The target is a bacterial EfeO-type cupredoxin-like domain-containing protein: MLLTTMVAAGAILAAACSGSAPEAVEISVNVTGEAMEPGTIRVKQDDMVTLKIDAEESGEFHLHGYDIEQDIDEDEVADLYFVADATGRFRITFHHTGDAEAKKDDKEGDHGHDDEEGEEVDIGFLEVGPR

The starting design is a 76-residue minibinder: SAEARRKRQVVAEFLEMFRRFLEQQARNAAEAARNRAAGLATPRVRKRERRRLKRARQQLKQFARFGQVVLRYVRQ

Folding the sequences together gives this model.
Amino acid sequence: MLLTTMVAAGAILAAACSGSAPEAVEISVNVTGEAMEPGTIRVKQDDMVTLKIDAEESGEFHLHGYDIEQDIDEDEVADLYFVADATGRFRITFHHTGDAEAKKDDKEGDHGHDDEEGEEVDIGFLEVGPR
Amino acid sequence: SAEARRKRQVVAEFLEMFRRFLEQQARNAAEAARNRAAGLATPRVRKRERRRLKRARQQLKQFARFGQVVLRYVRQ
Repeated sequence: MLLTTMVAAGAILAAACSGSAPEAVEISVNVTGEAMEPGTIRVKQDDMVTLKIDAEESGEFHLHGYDIEQDIDEDEVADLYFVADATGRFRITFHHTGDAEAKKDDKEGDHGHDDEEGEEVDIGFLEVGPR
Repeated sequence: SAEARRKRQVVAEFLEMFRRFLEQQARNAAEAARNRAAGLATPRVRKRERRRLKRARQQLKQFARFGQVVLRYVRQ
């Protein structure tokens, strides 16, 4: 309840030029439950992006539109490198695949009782603006 | 010229990102070697090592695309 607004310093410092040149940007991303901080990642077309992803639970980070799937382990920060070469607004989803040991004893044969591997959840967006 | 300098800087940024990626893979390999030397081959350890390899393959695909963007910029 008492929630401190410990703001993630996901500062996007791609200020300078309305460029004609790709810029390197690093963005820290925290995945907590069903949310991502920052909720929207904003970059410019052709930026050379590094996402430093820290998730509270293991899962798979999906950046739609770019067809990127990235496994994330809860005990490591993962660096995801990509170039934002397509403009638009793209869904980012997370599919919990960790050891949610939700009673594997009733999963003899991978019974889909609890949505199996967890549900894919929208956690935020990537917005890629034109240069 | 300023244009040539910027092009060199873009290439340098790309190579630096790739170098950081390679360093992480070296750290992962060193940890795997330590696990082998300690006789640690639990299912959890093996799963993490497989996921790290999958992540590395995913990232290499993106670096290939990354290089094409850099080449496009430098050719202008």

The binder lays two helices across the target's strands and neighbouring loops. The site combines a hydrophobic patch, including target M48, Y81, F82 and V83, with acidic residues such as target E26, D46, D71, D73 and E76. Every structure here, and every verdict on binding, is a computational estimate rather than a measurement. Each mutant is built on and compared with the current lead, the best design so far, beginning with the starting design.

## Mutant 1: R44Y

Would R44Y likely compromise the binder's hold on the target? Unlikely; the predicted hold stays about the same. On helix 2, the arginine only grazes target E101, whereas the tyrosine rests against target A102. The added packing brings no clear advantage, so the starting design remains the current lead.

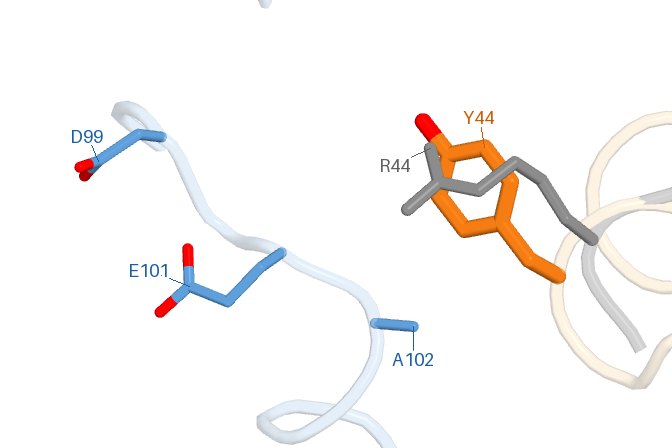
R44Y, with the old side chain in gray, the new one in orange, and target D99, E101 and A102 in blue. The close-ups each come from a single predicted structure, whose polar contacts are dashed; only those that persist from model to model count as bonds in the text.

## Mutant 2: R20K

Should R20K be avoided? Not necessarily; it is predicted to be neutral. The helix 1 arginine forms a salt bridge with target E26. Lysine keeps the positive charge but loses the bridge and merely brushes target Y81, so even a conservative replacement can change a contact. The current lead keeps R20.

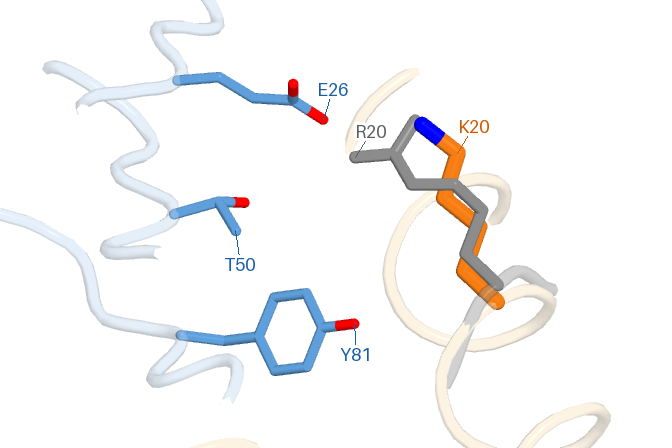
R20K beside target E26, T50 and Y81.

## Mutant 3: R65L

What is the expected affinity change for R65L? None to speak of. This helix 2 arginine makes glancing contact with target Y66, V83 and D85, and leucine retains only the touch on V83. Binder R55 also stops packing against target D71. The replacement is left behind.

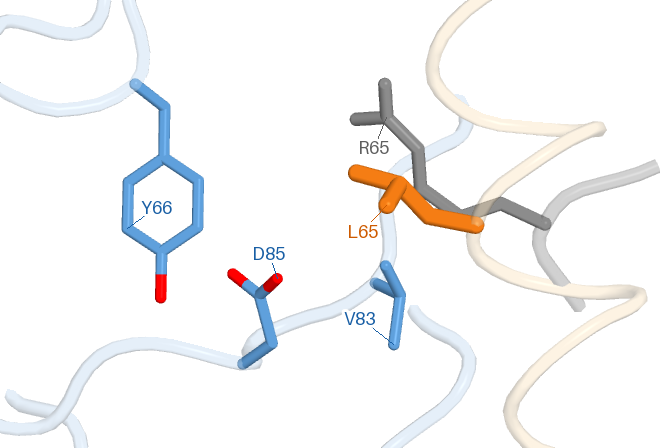
R65L with target Y66, V83 and D85.

## Mutant 4: F66M

Would F66M be considered an affinity-maturing change? Yes, predicted affinity improves by a large margin. On helix 2, phenylalanine sits against target M48 and F82. Methionine keeps both partners and also reaches target V83. Elsewhere, binder Q58 gains packing with target I68 and E69, and binder Q62 gains a hydrogen bond to the backbone of target V83, while binder M17 loses its packing with target A24.

Both side chains are hydrophobic, but methionine can bend where an aromatic ring cannot. It may therefore fit this patch better and let the helix settle against the strands. This mutant becomes the current lead.

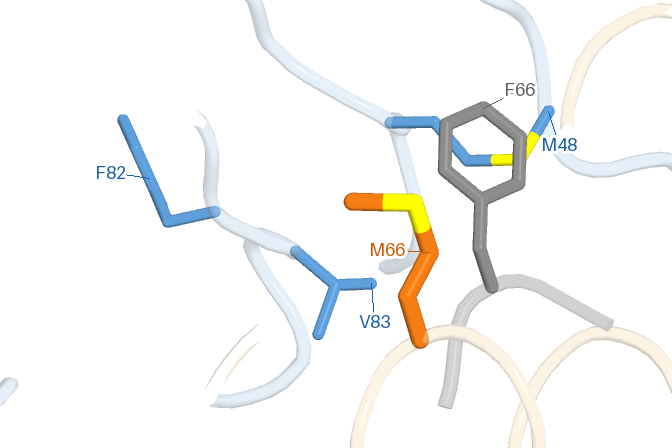
F66M among target M48, F82 and V83.

## Mutant 5: R55N

Is R55N likely to loosen the binder's hold? No, the modelled hold tightens. In the current lead, this helix 2 arginine packs against target Q70 but no longer makes the salt bridges it had at the start. Asparagine packs against target Q70 and D71 and hydrogen-bonds to the backbone of D71.

The neighbours adjust too. Binder R48 gains salt bridges with target D73 and E76, and binder R52 gains one with E76. Binder R51 loses its bridge to target D71, and binder Q62 its hydrogen bond to target V83. Plausibly, a short amide suits the nearby backbone and leaves the acidic loop to other arginines. R55N joins F66M in the current lead.

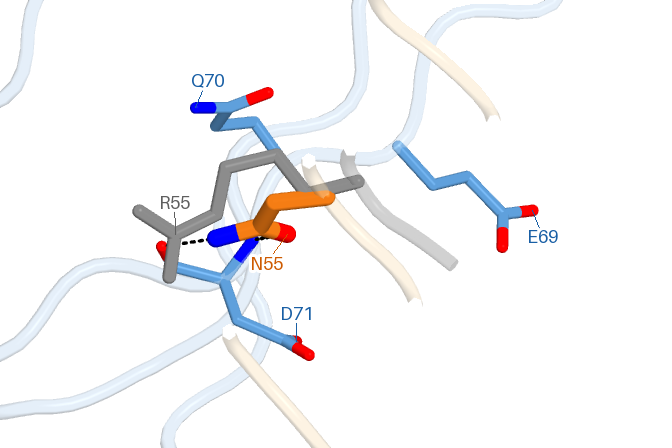
R55N alongside target E69, Q70 and D71.

## Mutant 6: F14L

Is F14L a replacement to avoid? Not necessarily; computed binding is about level. Phenylalanine and leucine both just skim target M48 from helix 1, which suggests that the ring adds little to the interface. The current lead retains F14.

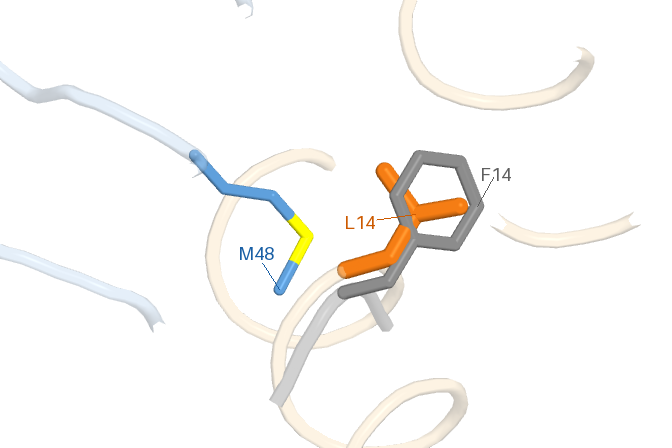
F14L near target M48.

## Mutant 7: R52Y

How much is affinity expected to change with R52Y? Hardly at all. The helix 2 arginine pairs with target E76, whereas tyrosine finds no lasting partner. Binder R48 loses its bridge to that glutamate as well. Exposed salt bridges compete with water, which may explain why losing these costs so little. R52 stays.

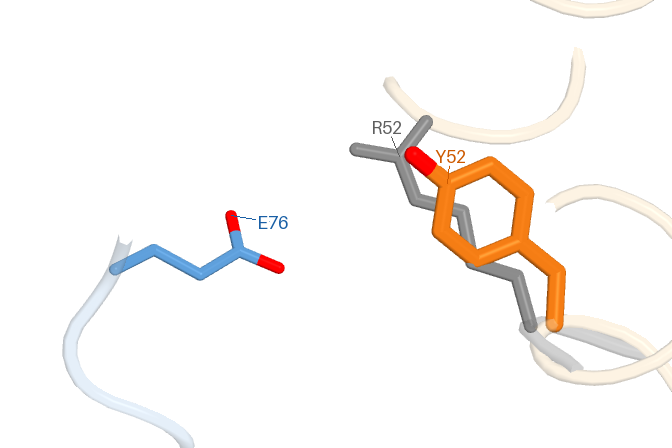
R52Y with target E76.

## Mutant 8: Q68L

Would Q68L count as affinity maturation? No, predicted affinity stays flat. Neither glutamine nor leucine keeps in contact with the target from this helix 2 position, so the extra hydrophobicity apparently has nothing to act on. The current lead is unchanged.

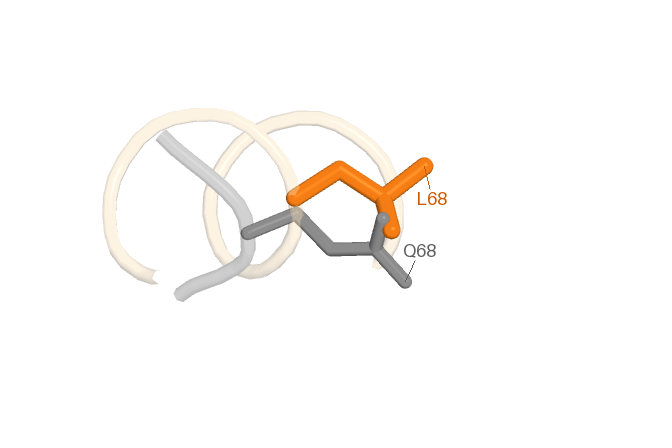
Q68L, with no target residue close enough to be drawn.

## Mutant 9: R48K

Would R48K weaken the binder's grip? Probably not; the modelled grip is much the same. From helix 2, arginine bridges to both D73 and E76 in the target's loop, while lysine pairs only with E76. Arginine's broad guanidinium group is more easily shared between acids, but that seems to matter little here. R48 is kept.

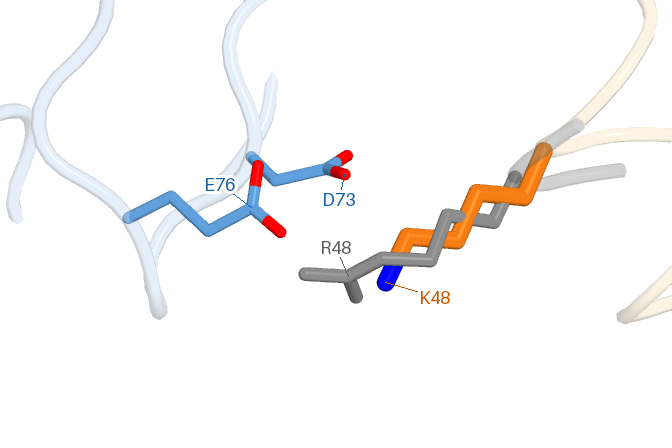
R48K beside target D73 and E76.

## Mutant 10: V10L

Should a designer steer clear of V10L? Not necessarily; the prediction is neutral. Valine on helix 1 rests against target P22, and the longer leucine also reaches target M48. Binder F14 gains packing with M48 too, while binder R65 loses its packing with target Y66. These shifts may offset one another, and the replacement is not carried forward.

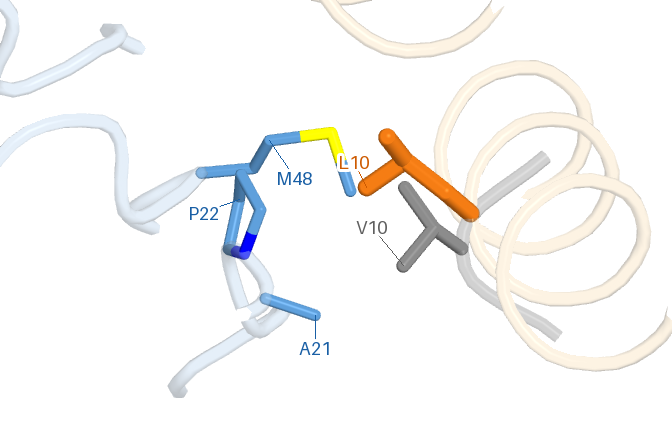
V10L with target A21, P22 and M48.

## Mutant 11: Q62Y

What change in affinity is expected from Q62Y? Essentially none. The helix 2 glutamine lies against target I68 and F82. Tyrosine keeps both, adds target L80 and hydrogen-bonds to the backbone of target E69. Binder M17 and M66 also gain packing, with target A24 and Y81 respectively.

However, binder Q58 loses its packing with target I68 and its hydrogen bonds to target Q70 and the E69 backbone. The tyrosine seems largely to take over its neighbour's role. The current lead keeps Q62.

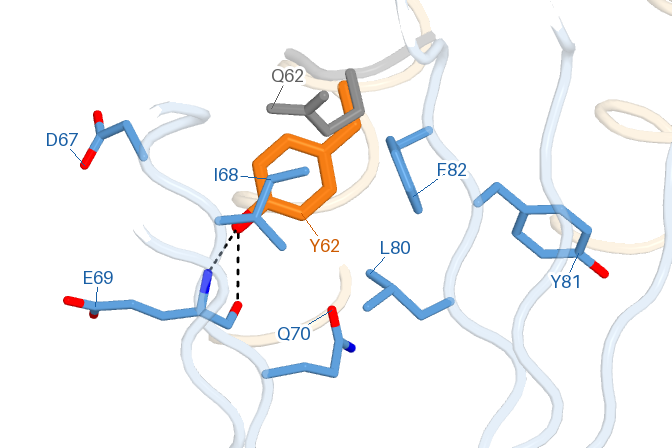
Q62Y amid target residues including I68, E69, L80 and F82.

## Mutant 12: R20L

Does R20L mature affinity? No, computed affinity holds steady. Leucine removes the charge at this helix 1 position, giving up the salt bridge to target E26 for a faint touch on target Y81. As with lysine, the bridge appears dispensable, and R20 remains.

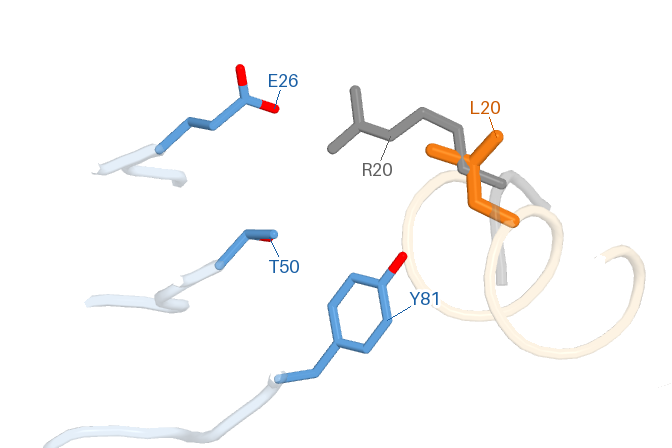
R20L near target E26, T50 and Y81.

## Mutant 13: R20M

Might R20M compromise the hold on the target? Unlikely; the predicted hold scarcely moves. Methionine also forfeits the bridge to target E26 and only grazes target Y81, while binder R48 loses its bridge to target E76. None of the three replacements packs firmly from this position, which may be why none displaces arginine from the current lead.

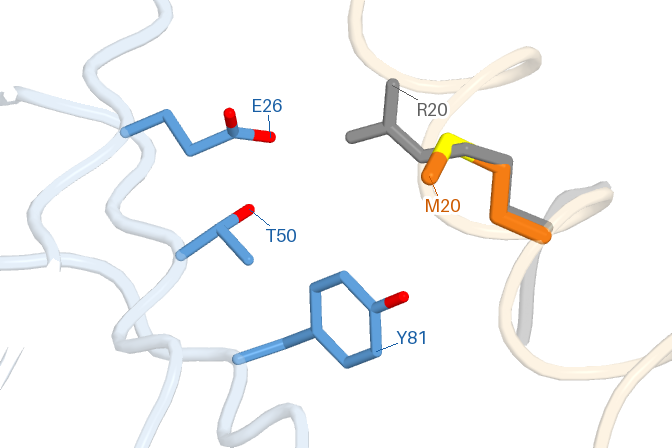
R20M alongside target E26, T50 and Y81.

## Mutant 14: R72K

Is R72K best avoided? Not necessarily; it is modelled as neutral. Near the end of helix 2, arginine forms a salt bridge with target D46, but lysine makes no persistent contact. Meanwhile, binder R6 gains a hydrogen bond to the backbone of target P22, possibly compensating. R72 stays in place.

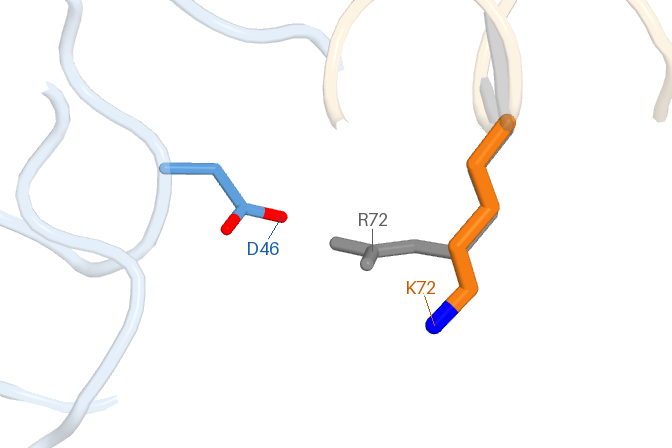
R72K with target D46.

## Mutant 15: M17R

What is M17R expected to do to affinity? Very little. The helix 1 methionine packs against target M48 and Y81. Arginine keeps the Y81 contact and exchanges M48 for a salt bridge with target E26, while binder R72 loses its bridge to target D46. Arginine's long side chain may stand in for part of methionine's packing. The current lead retains M17.

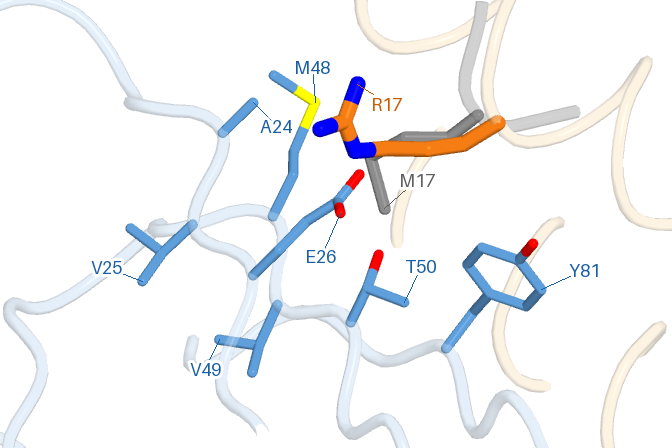
M17R among target residues including E26, M48 and Y81.

## Mutant 16: R51L

Is R51L an affinity-maturing replacement? No, modelled affinity is about unchanged. On helix 2, arginine lies against target D71 and forms a salt bridge with target D73. Leucine preserves only the packing, suggesting that the charge is not essential here. The replacement is not kept.

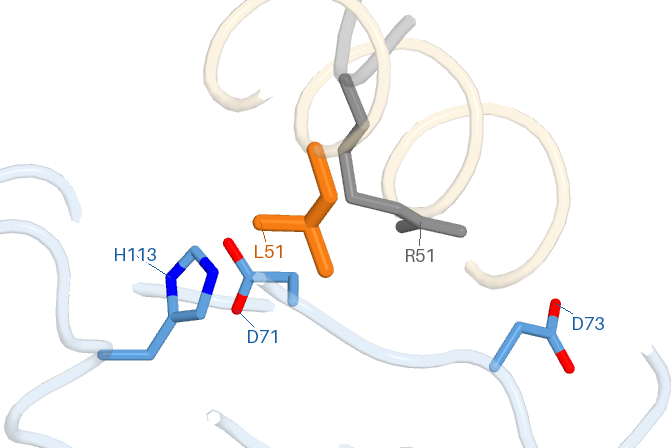
R51L beside target D71, D73 and H113.

## Mutant 17: K54R

Would K54R be likely to loosen the grip? No, the predicted grip stays much as it is. The helix 2 lysine forms salt bridges with target E60 and D71, whereas arginine pairs with D71 alone. The larger group finds no new partner, and the lost bridge appears to cost little. K54 remains.

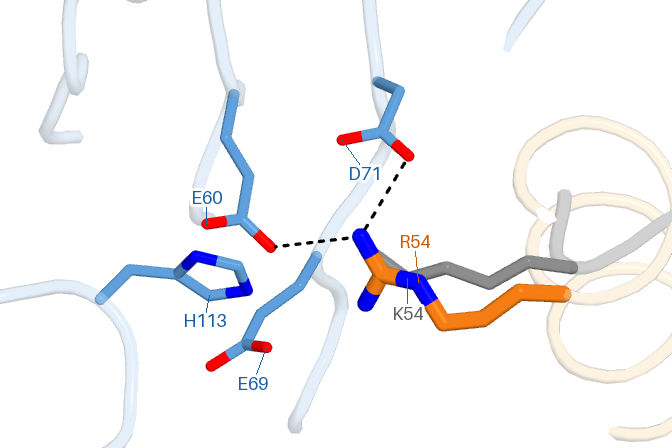
K54R with target E60, E69, D71 and H113.

## Mutant 18: R6N

Should R6N be ruled out? Not necessarily; its computed effect is neutral. In the current lead, this arginine near the start of helix 1 only brushes target A21, and the shorter asparagine has no stable contact. There seems to be little to lose, and the current lead stands.

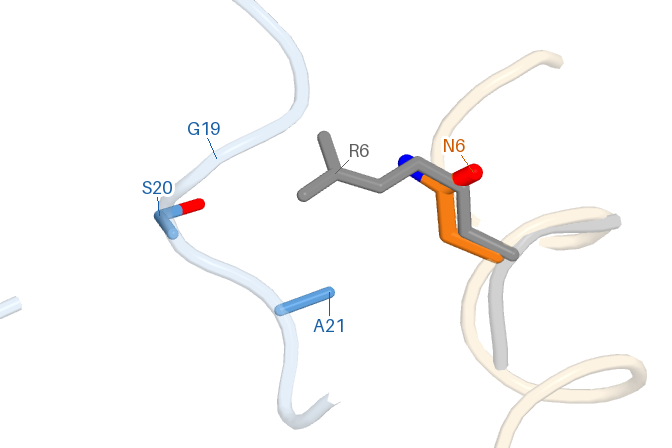
R6N near target G19, S20 and A21.

## Mutant 19: R51K

What is the expected affinity change for R51K? Nothing appreciable. Like leucine at this helix 2 position, lysine keeps the packing against target D71 and loses the salt bridge to target D73. Charged and uncharged replacements thus fare alike, again implying that this bridge contributes little. R51 is retained.

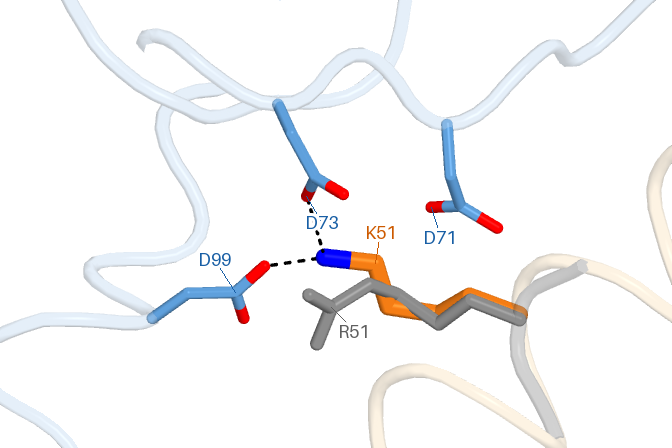
R51K alongside target D71, D73 and D99.

## What this target wants

The best design overall is F66M+R55N, predicted to bind far better than the start: SAEARRKRQVVAEFLEMFRRFLEQQARNAAEAARNRAAGLATPRVRKRERRRLKNARQQLKQFARMGQVVLRYVRQ

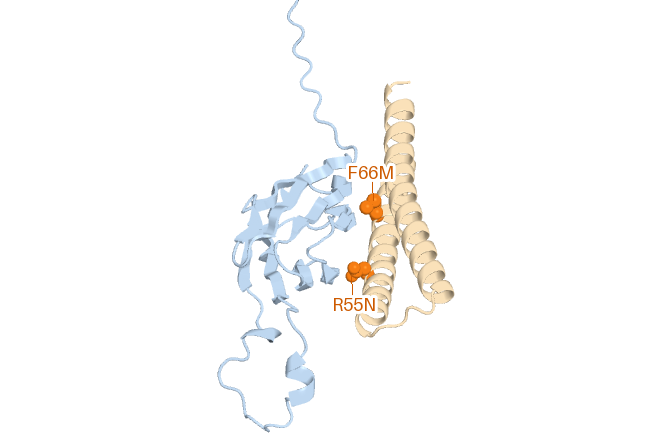
The whole final complex, with the target in pale blue, the binder in pale orange and the F66M+R55N side chains as orange spheres.

In this confidently modelled interface, helix 2 makes most of the contacts. The predictions favor flexible, hydrophobic methionine over phenylalanine at binder position 66, against target M48, F82 and V83. At binder position 55 they favor a short amide over arginine, with a hydrogen bond to the backbone of target D71.

Around these, binder M17, F21 and F63 pack against target Y81, and binder V69 and Y73 extend the packing to target V83 and P22 respectively. Binder Q58 and Q59 hydrogen-bond to the target's strand backbones, and binder Q62 covers target I68 and F82. Of these binder positions only 17 and 62 are varied, so the importance of the rest is inferred from contacts alone.

Positive side chains at binder positions 20, 48, 51, 52, 54, 65 and 72 complement the target's acids, although each salt bridge removed in these mutants appears expendable. No replacement tried is predicted to be clearly harmful, so what to avoid is mainly wasted effort: swapping arginine and lysine, adding hydrophobic groups where they hardly reach the target, or adding bulk that takes a neighbour's contacts. The predictions favor a close fit to the hydrophobic patch and short polar side chains that meet the strand backbones.